Interviewer: What surface does this 65-residue minibinder cover on its target, a transglutaminase-like superfamily protein from Bacillales?

Target: MNAPKQILEVWHKFDAFPMETLTKAWYYDQSSDRQRSVALMKEHRERYGTSGNCFDLAIWLIDEFKQAGIEAYAIGEGFGTEEAHAAVCALDEQGRRYFCDLGDQWIEPILMDFMPDEYRGEALSGFITGGRIKLNNQGSNHLSFTWVRPNGKTSSQVFDLTPVVLQDLIAAGEHSQSLLRNALVEMRVPMENAVHWEYDGGRSFISSNQELITESPLHHIEDWAQRIYKMTGIQPDVSVAALKKYRQIATAKP

Starting binder: MKTLNEVLEELKKEFKVIKKKHGDDEEIIAEARAAFRKKFKKHLGLTPEESEIFIKPFIKYYLHQ

Structure prediction before any mutation:
């Protein structure tokens, strides 16, 4: 079920990349509603420690696969809606597809084109934080993902694996750039019992398969910017500007 | 001054050395664990309880490798 070395070498370049909505708020007035190029994303990362949302990360990951000689393309659903999600499909040398999802902070890519002797539907550890994953074939271009929480609760989604052309992914990223809803930072910490750190609208949490700890509240944007920096490396000035932008938008709407 | 990823890389390096030299020596592991709680507090501002979420499963993983 695990990806081959060539795919993992590209994937692991992103081990320190959270999914975050701070960059789009910080960059909002500079963006002219355009999707950042990979070159600009790299410049921002080097100077400011920024990452991006699921569209930024998908575009960047596809470019890294391409530079490594690995065939890859976008997949996703709900483009143009609040529930829009983008991920990446990467191919091995045999043309088998691997699901690569930085937006949902997966720990590792997972084989989608499994045979019955490779996988029989058991719940797998090591692919997501805070639980296990089951896969079930729903046809040639559909795959069911079942999240199994430590408490035994499950949730499922059938994912459409139809390739999304790069231009459509970029258009979805531009639409997402114009939407400033919530200040979110989600960061996987890949380890045997993977840990997840999350900032969500003035609250933060540390979780694992066994525990959830709500961190002590902070009262000032500058304190949150330092906290986010320590956890993610995102420069405090970026987070200050982003959180002020979200506050401005929230107070401006009746 | 160090970020979470920098502290975690130091943790990985130190426990690899401990496993190679001392195996599962509980006294040496306990001393290293206490030292890392201090590092997590110093650099990240984490409480001992918060730090253990990162340290405890990491120790278990690397010492069973």
């Amino acid at each position: 079920m695990n990806a081959p070395k060539q795919i993992l070498e590209v994937w692991h370049k992103f081990d320190a990349f959270p999914m975050e909505t701070l960059t789009k708020a910080w960059y909002y007035d500079q963006s002219s509603d355009r999707q950042r190029s990979v070159a600009l994303m790299k410049e921002h990362r080097e100077r400011y420690g920024t990452s991006g949302n699921c569209f930024d990360l998908a575009i960047w990951l596809i470019d890294e696969f391409k530079q490594a000689g690995i065939e890859a393309y976008a997949i996703g659903e709900g483009f143009g809606t609040e529930e829009a999600h983008a991920a990446v499909c990467a191919l091995d040398e045999q043309g088998r597809r691997y699901f690569c999802d930085l937006g949902d902070q997966w720990i590792e890519p997972i084989l989608m084109d499994f045979m019955p002797d490779e996988y029989r539907g058991e719940a797998l550890s090591g692919f997501i934080t805070g639980g296990r994953i089951k896969l079930n074939n729903q046809g040639s271009n559909h795959l069911s993902f079942t999240w199994v929480r430590p408490n035994g609760k499950t949730s499922s989604q059938v994912f459409d694996l139809t390739p999304v052309v790069l231009q459509d992914l970029i258009a979805a990223g531009e639409h997402s750039q114009s939407l400033l809803r919530n200040a979110l930072v989600e960061m996987r910490v890949p380890m045997e019992n993977a840990v997840h750190w999350e900032y969500d609208g003035g609250r933060s949490f540390i979780s694992s398969n066994q525990e959830l700890i709500t961190e002590s509240p902070l009262h000032h944007i500058e304190d949150w910017a330092q906290r986010i920096y320590k956890m993610t490396g995102i420069q405090p000035d970026v987070s200050v500007a982003a959180l002020k932008k979200y506050r401005q938008i929230a107070t401006a709407k009746p | 001054m160090k970020t979470l990823n920098e502290v975690l890389e130091e943790l990985k390096k130190e426990f690899k050395v401990i496993k190679k030299k001392h195996g599962d020596d509980e006294e040496i592991i306990a001393e290293a664990r206490a030292a890392f709680r201090k590092k997590f507090k110093k650099h990240l501002g984490l409480t001992p309880e918060e730090s253990e979420i990162f340290i405890k499963p990491f120790i278990k993983y690397y010492l069973h490798q």

Designer: It covers a largely hydrophobic patch of strands, bordered by loops and a helix bearing charged side chains. All structures and outcomes here are a model's predictions, plausible but not confirmed by measurement.

Interviewer: The first trial is Asn5→Arg, in the binder's first helix. What happens?

Designer: Asn5 only grazes target Ala16 and Met187. Predicted binding is essentially unchanged, so the starting design remains the parent, the best so far. Arginine rests against Ala16, apparently to little effect.

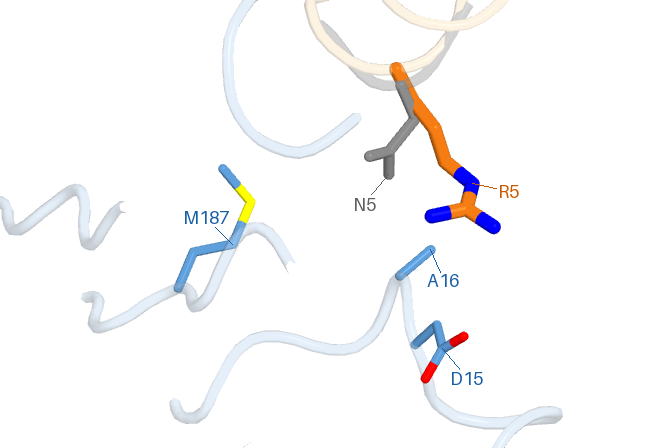
Asn5→Arg, with the old side chain gray, the new one orange, and target Asp15, Ala16 and Met187 blue. Dashes in these pictures mark polar contacts in a single prediction; a bond that most other predictions lack is treated as absent in the text.

Interviewer: And Leu4→Thr, next door?

Designer: Leu4 packs against target Met231 and forms a backbone-to-backbone hydrogen bond with target Lys230. Predicted binding is far weaker, with no reliable bound arrangement. Threonine is probably too short and polar to replace leucine against methionine.

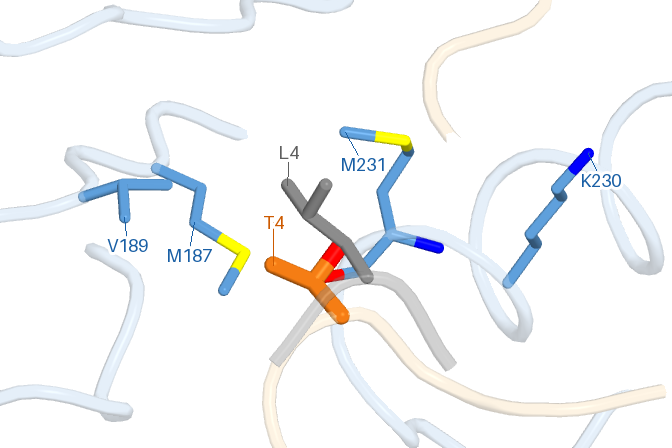
Leu4→Thr beside target Met187, Val189, Lys230 and Met231.

Interviewer: What about Leu4→Pro/Glu50→Trp?

Designer: Besides that same leucine, this changes Glu50 in the third helix, which touches target Ile206 near the like-charged Glu215. The pair makes predicted binding much weaker and leaves the binder's placement uncertain. Proline may distort the backbone or tryptophan may crowd the interface; their effects cannot be separated.

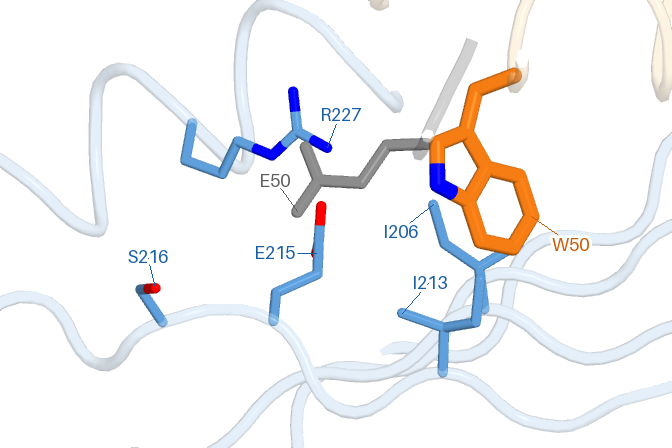
Glu50→Trp with target Ile206, Ile213, Glu215 and Arg227.

Interviewer: How does Asn5→Lys/Leu8→Glu fare?

Designer: Both first-helix residues make glancing contacts, Asn5 with target Ala16 and Met187, Leu8 with target Val189. Predicted binding is far weaker, and no dependable pose emerges. Those light contacts hardly explain it, though a charge at position 8 might disrupt the binder's own packing.

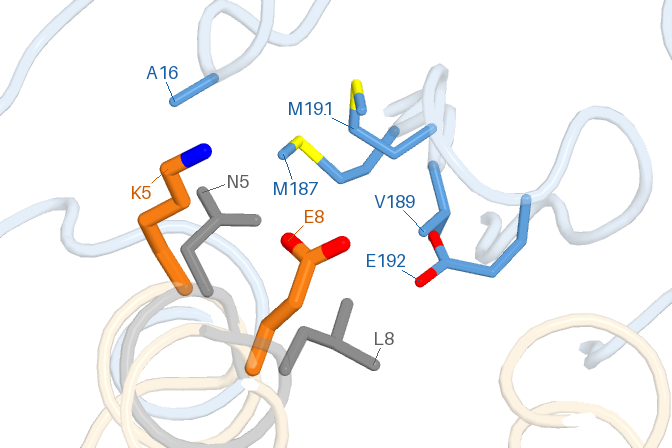
Asn5→Lys/Leu8→Glu near target Ala16, Met187 and Val189.

Interviewer: What follows from Leu44→Phe/Phe54→Gln?

Designer: Leu44, in the second helix, lies against target Lys230 and makes a backbone hydrogen bond to Arg227. Phe54, in the third, covers target Val189, Val195 and Ile206. The result is much weaker predicted binding, without a trustworthy pose. Glutamine probably suits that hydrophobic patch poorly, but either mutation could be responsible.

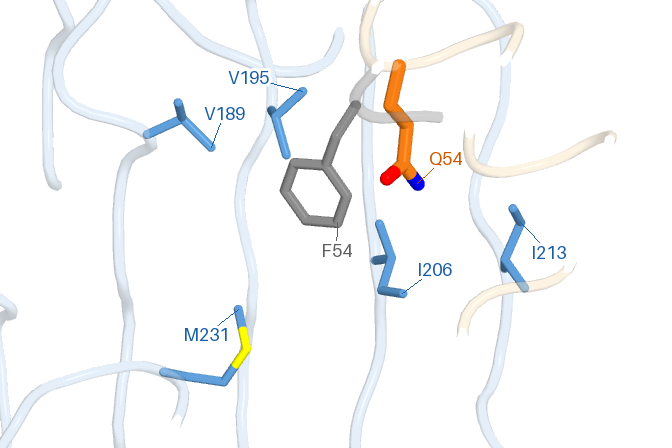
Phe54→Gln among target Val189, Val195, Ile206 and Met231.

Interviewer: And Leu4→Gln/Leu8→Val?

Designer: Leu4 meets target Lys230 and Met231, while Leu8 brushes Val189. Predicted binding comes out far weaker, and the new contacts cannot be assigned. The first helix may need both leucines' hydrophobic bulk, although position 8 is not tested alone.

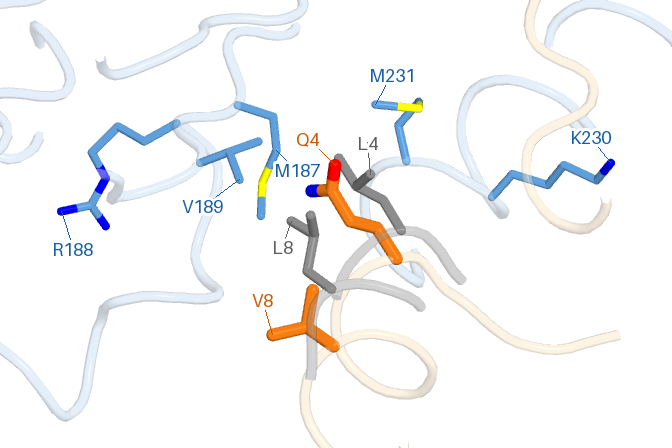
Leu4→Gln/Leu8→Val facing target Met187, Val189, Lys230 and Met231.

Interviewer: What does Leu44→Gln/Ile53→Val do?

Designer: Leu44 contacts target Arg227 and Lys230; Ile53, in the third helix, nestles among target Val195, Ile206, Glu211 and Ile213. Here predicted binding is weaker. Gln44 keeps the backbone hydrogen bond but loses the Lys230 packing, Val53 keeps the same neighbours, and binder Asn5 settles against target Ala16. The lost packing or valine's smaller volume could explain the cost.

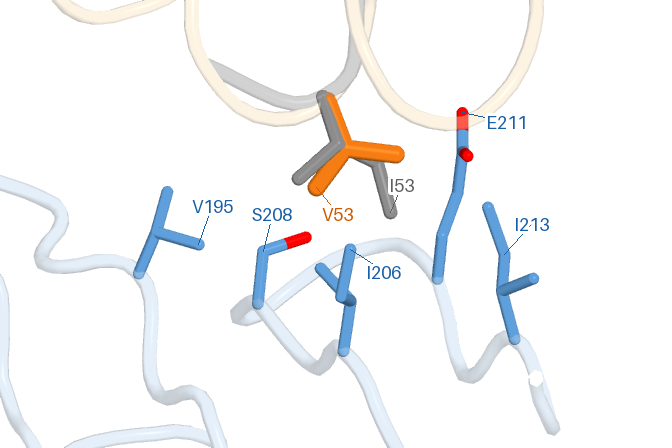
Ile53→Val amid target Val195, Ile206, Glu211 and Ile213.

Interviewer: How about Tyr61→Glu?

Designer: Tyr61, late in the third helix, leans on target Glu192. Predicted binding becomes weaker. The new glutamate scarcely reaches Glu192, so it likely gives up aromatic packing while bringing negative charges together.

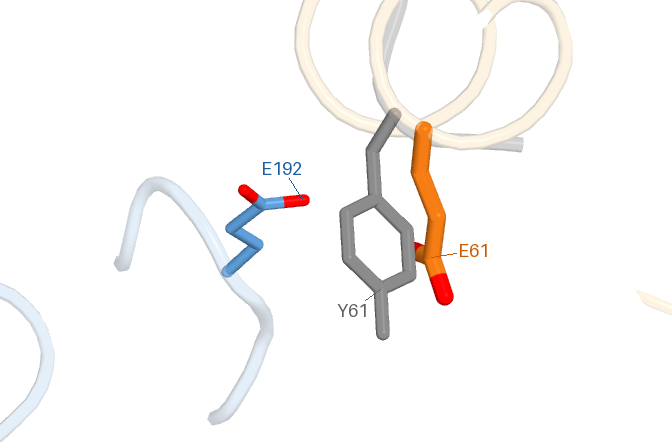
Tyr61→Glu opposite target Glu192.

Interviewer: And Leu44→Tyr by itself?

Designer: This replaces the leucine beside target Arg227 and Lys230. Predicted binding is far weaker, with no convincing placement. A large, rigid ring may not fit against that target helix.

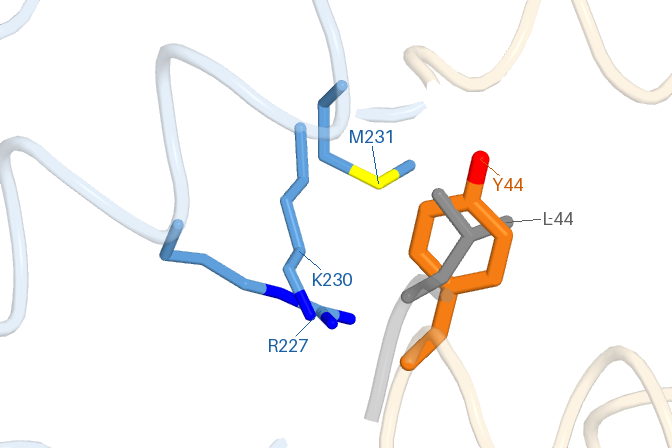
Leu44→Tyr alongside target Arg227, Lys230 and Met231.

Interviewer: What happens with Pro57→Ser?

Designer: Pro57 sits within the third helix, just skimming target Asn193. Predicted binding is much stronger, and this variant becomes the parent. Ser57 packs against Asn193, and binder Glu50 gains contact with target Glu215. Replacing proline restores a backbone hydrogen-bond donor, which probably helps the helix form and settle, while a small polar side chain suits the neighbouring asparagine.

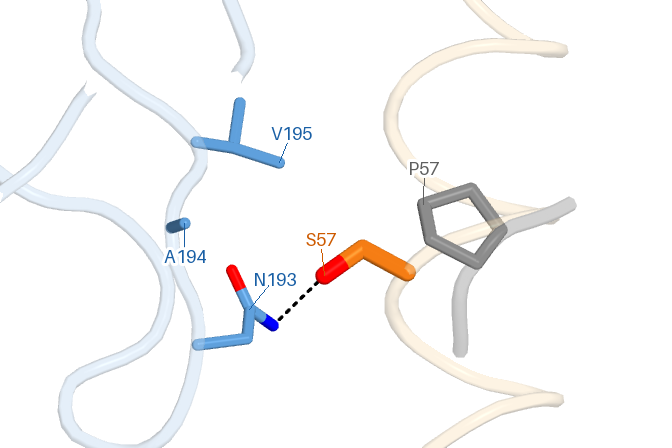
Pro57→Ser by target Asn193, Ala194 and Val195.

Interviewer: On that parent, what about Leu46→Lys/Ile53→Lys?

Designer: Leu46, in a binder loop, lightly contacts target Ile206 and Arg227, and Ile53 sits on the strands around target Val195, Ile206 and Ile213. Far weaker predicted binding results, with the pose unresolved. Burying charge among hydrophobic residues is a likely cause, though neither lysine is tested separately.

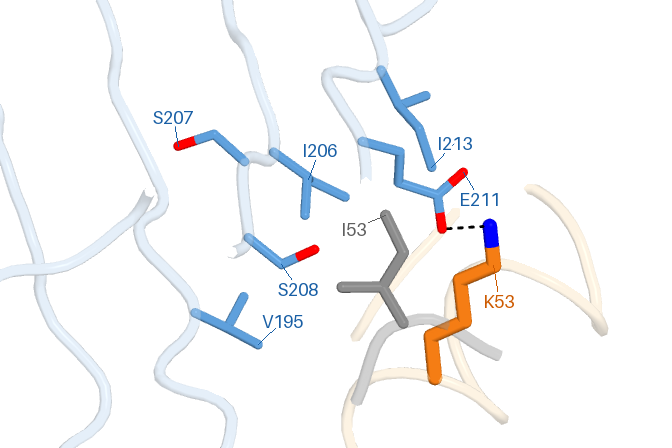
Ile53→Lys with target Val195, Ile206, Glu211 and Ile213.

Interviewer: And Glu27→Asp/Phe54→Tyr?

Designer: Glu27, in the second helix, has no consistent target contact; Phe54 covers target Val189, Val195 and Ile206. Predicted binding is stronger, so both mutations carry forward. Tyr54 retains those contacts and adds target Met231, while binder Leu8 now packs against Val189. Keeping the ring while extending its reach may help, but Asp27 could also contribute.

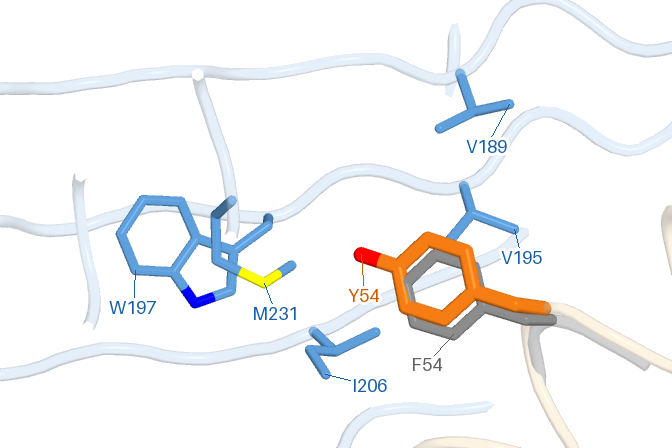
Phe54→Tyr among target Val189, Val195, Trp197, Ile206 and Met231.

Interviewer: What comes of Ile29→Lys/His43→Asn?

Designer: Both lie in the second helix, where Ile29 makes no lasting target contact and His43 grazes target Lys230. The pair gives stronger predicted binding and joins the parent. Lys29 stays off the interface, Asn43 still only grazes Lys230, and binder Tyr54 loses its contact with target Met231. The contacts do not explain this gain.

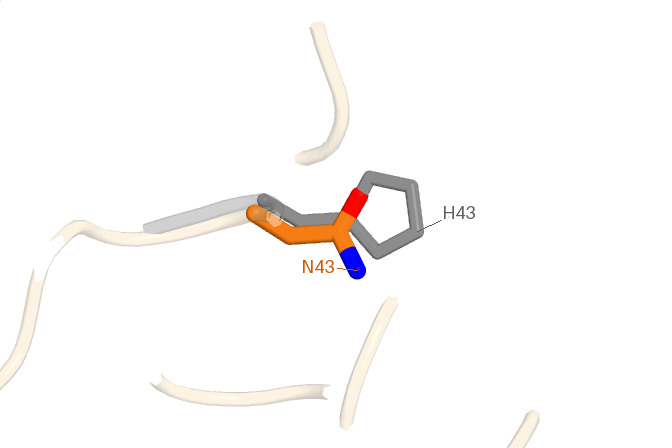
His43→Asn, with no target residue near enough to draw.

Interviewer: How does Leu44→Tyr behave in this parent?

Designer: Leu44 still packs against target Lys230, with its backbone hydrogen bond to Arg227. Predicted binding is again much weaker, and no reliable pose appears. The intervening mutations seemingly make no room for the ring.

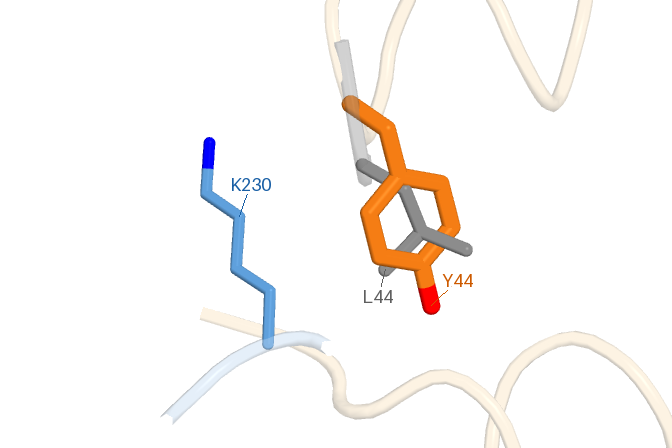
Leu44→Tyr next to target Lys230.

Interviewer: And Thr3→Asn/Tyr54→Phe?

Designer: Thr3, in the binder's opening loop, touches target Tyr229; Tyr54 covers target Val189, Val195 and Ile206. Predicted binding is weaker, so the parent stays. Asn3 adds target Lys230 and Gly233, and binder Lys60 reaches target Glu192, but binder Leu4, Leu8 and residue 54 all lose their packing against target Val189. That loss may outweigh the gains at the rim, though neither mutation can be singled out.

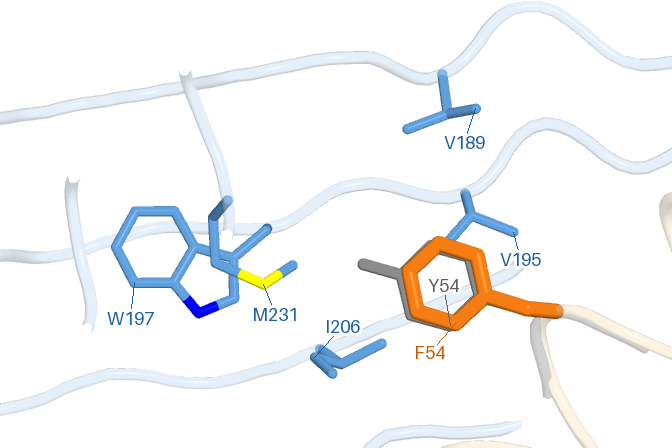
Tyr54→Phe among target Val189, Val195, Trp197, Ile206 and Met231.

Interviewer: Which design is best overall?

Designer: The one carrying Glu27→Asp/Ile29→Lys/His43→Asn/Phe54→Tyr/Pro57→Ser. Its predicted binding is far stronger than the starting design's, and its interface is modelled with confidence.

Final binder: MKTLNEVLEELKKEFKVIKKKHGDDEDIKAEARAAFRKKFKKNLGLTPEESEIYIKSFIKYYLHQ

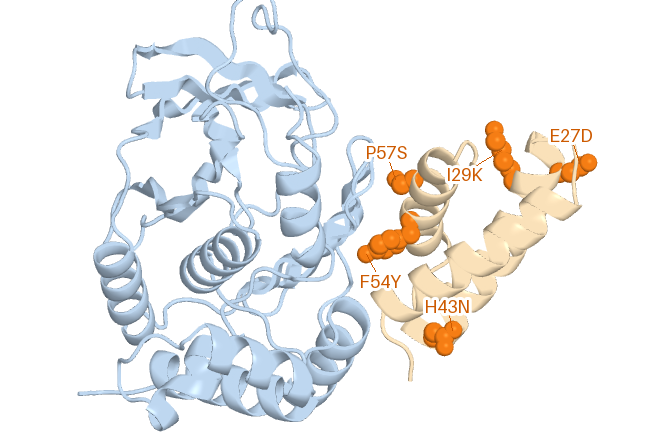
The final complex, with the target pale blue, the binder pale orange, and side chains that differ from the start as orange spheres.

Interviewer: So what does this target want from a binder?

Designer: The predictions favor a hydrophobic centre: binder Ile53 and an aromatic residue at 54, tyrosine in the best design, over target Val195 and Ile206, with Leu4, Leu8 and Tyr54 gathered around target Val189. Against the target helix they favor leucine at binder positions 4 and 44, each combining packing with a backbone hydrogen bond.

At the rim, they favor serine over proline at binder position 57, where it hydrogen-bonds to target Asn193 in the final model, and tyrosine at 61 against target Met191 and Glu192. That model also has salt bridges from binder Glu50 to target Arg227 and binder Lys56 to target Glu211, neither tested in isolation.

They argue against threonine at binder position 4, tyrosine at 44 and glutamate at 61. Less certainly, since the mutations come in pairs, they also disfavor charges at 8, 46 or 53 and losing the ring at 54.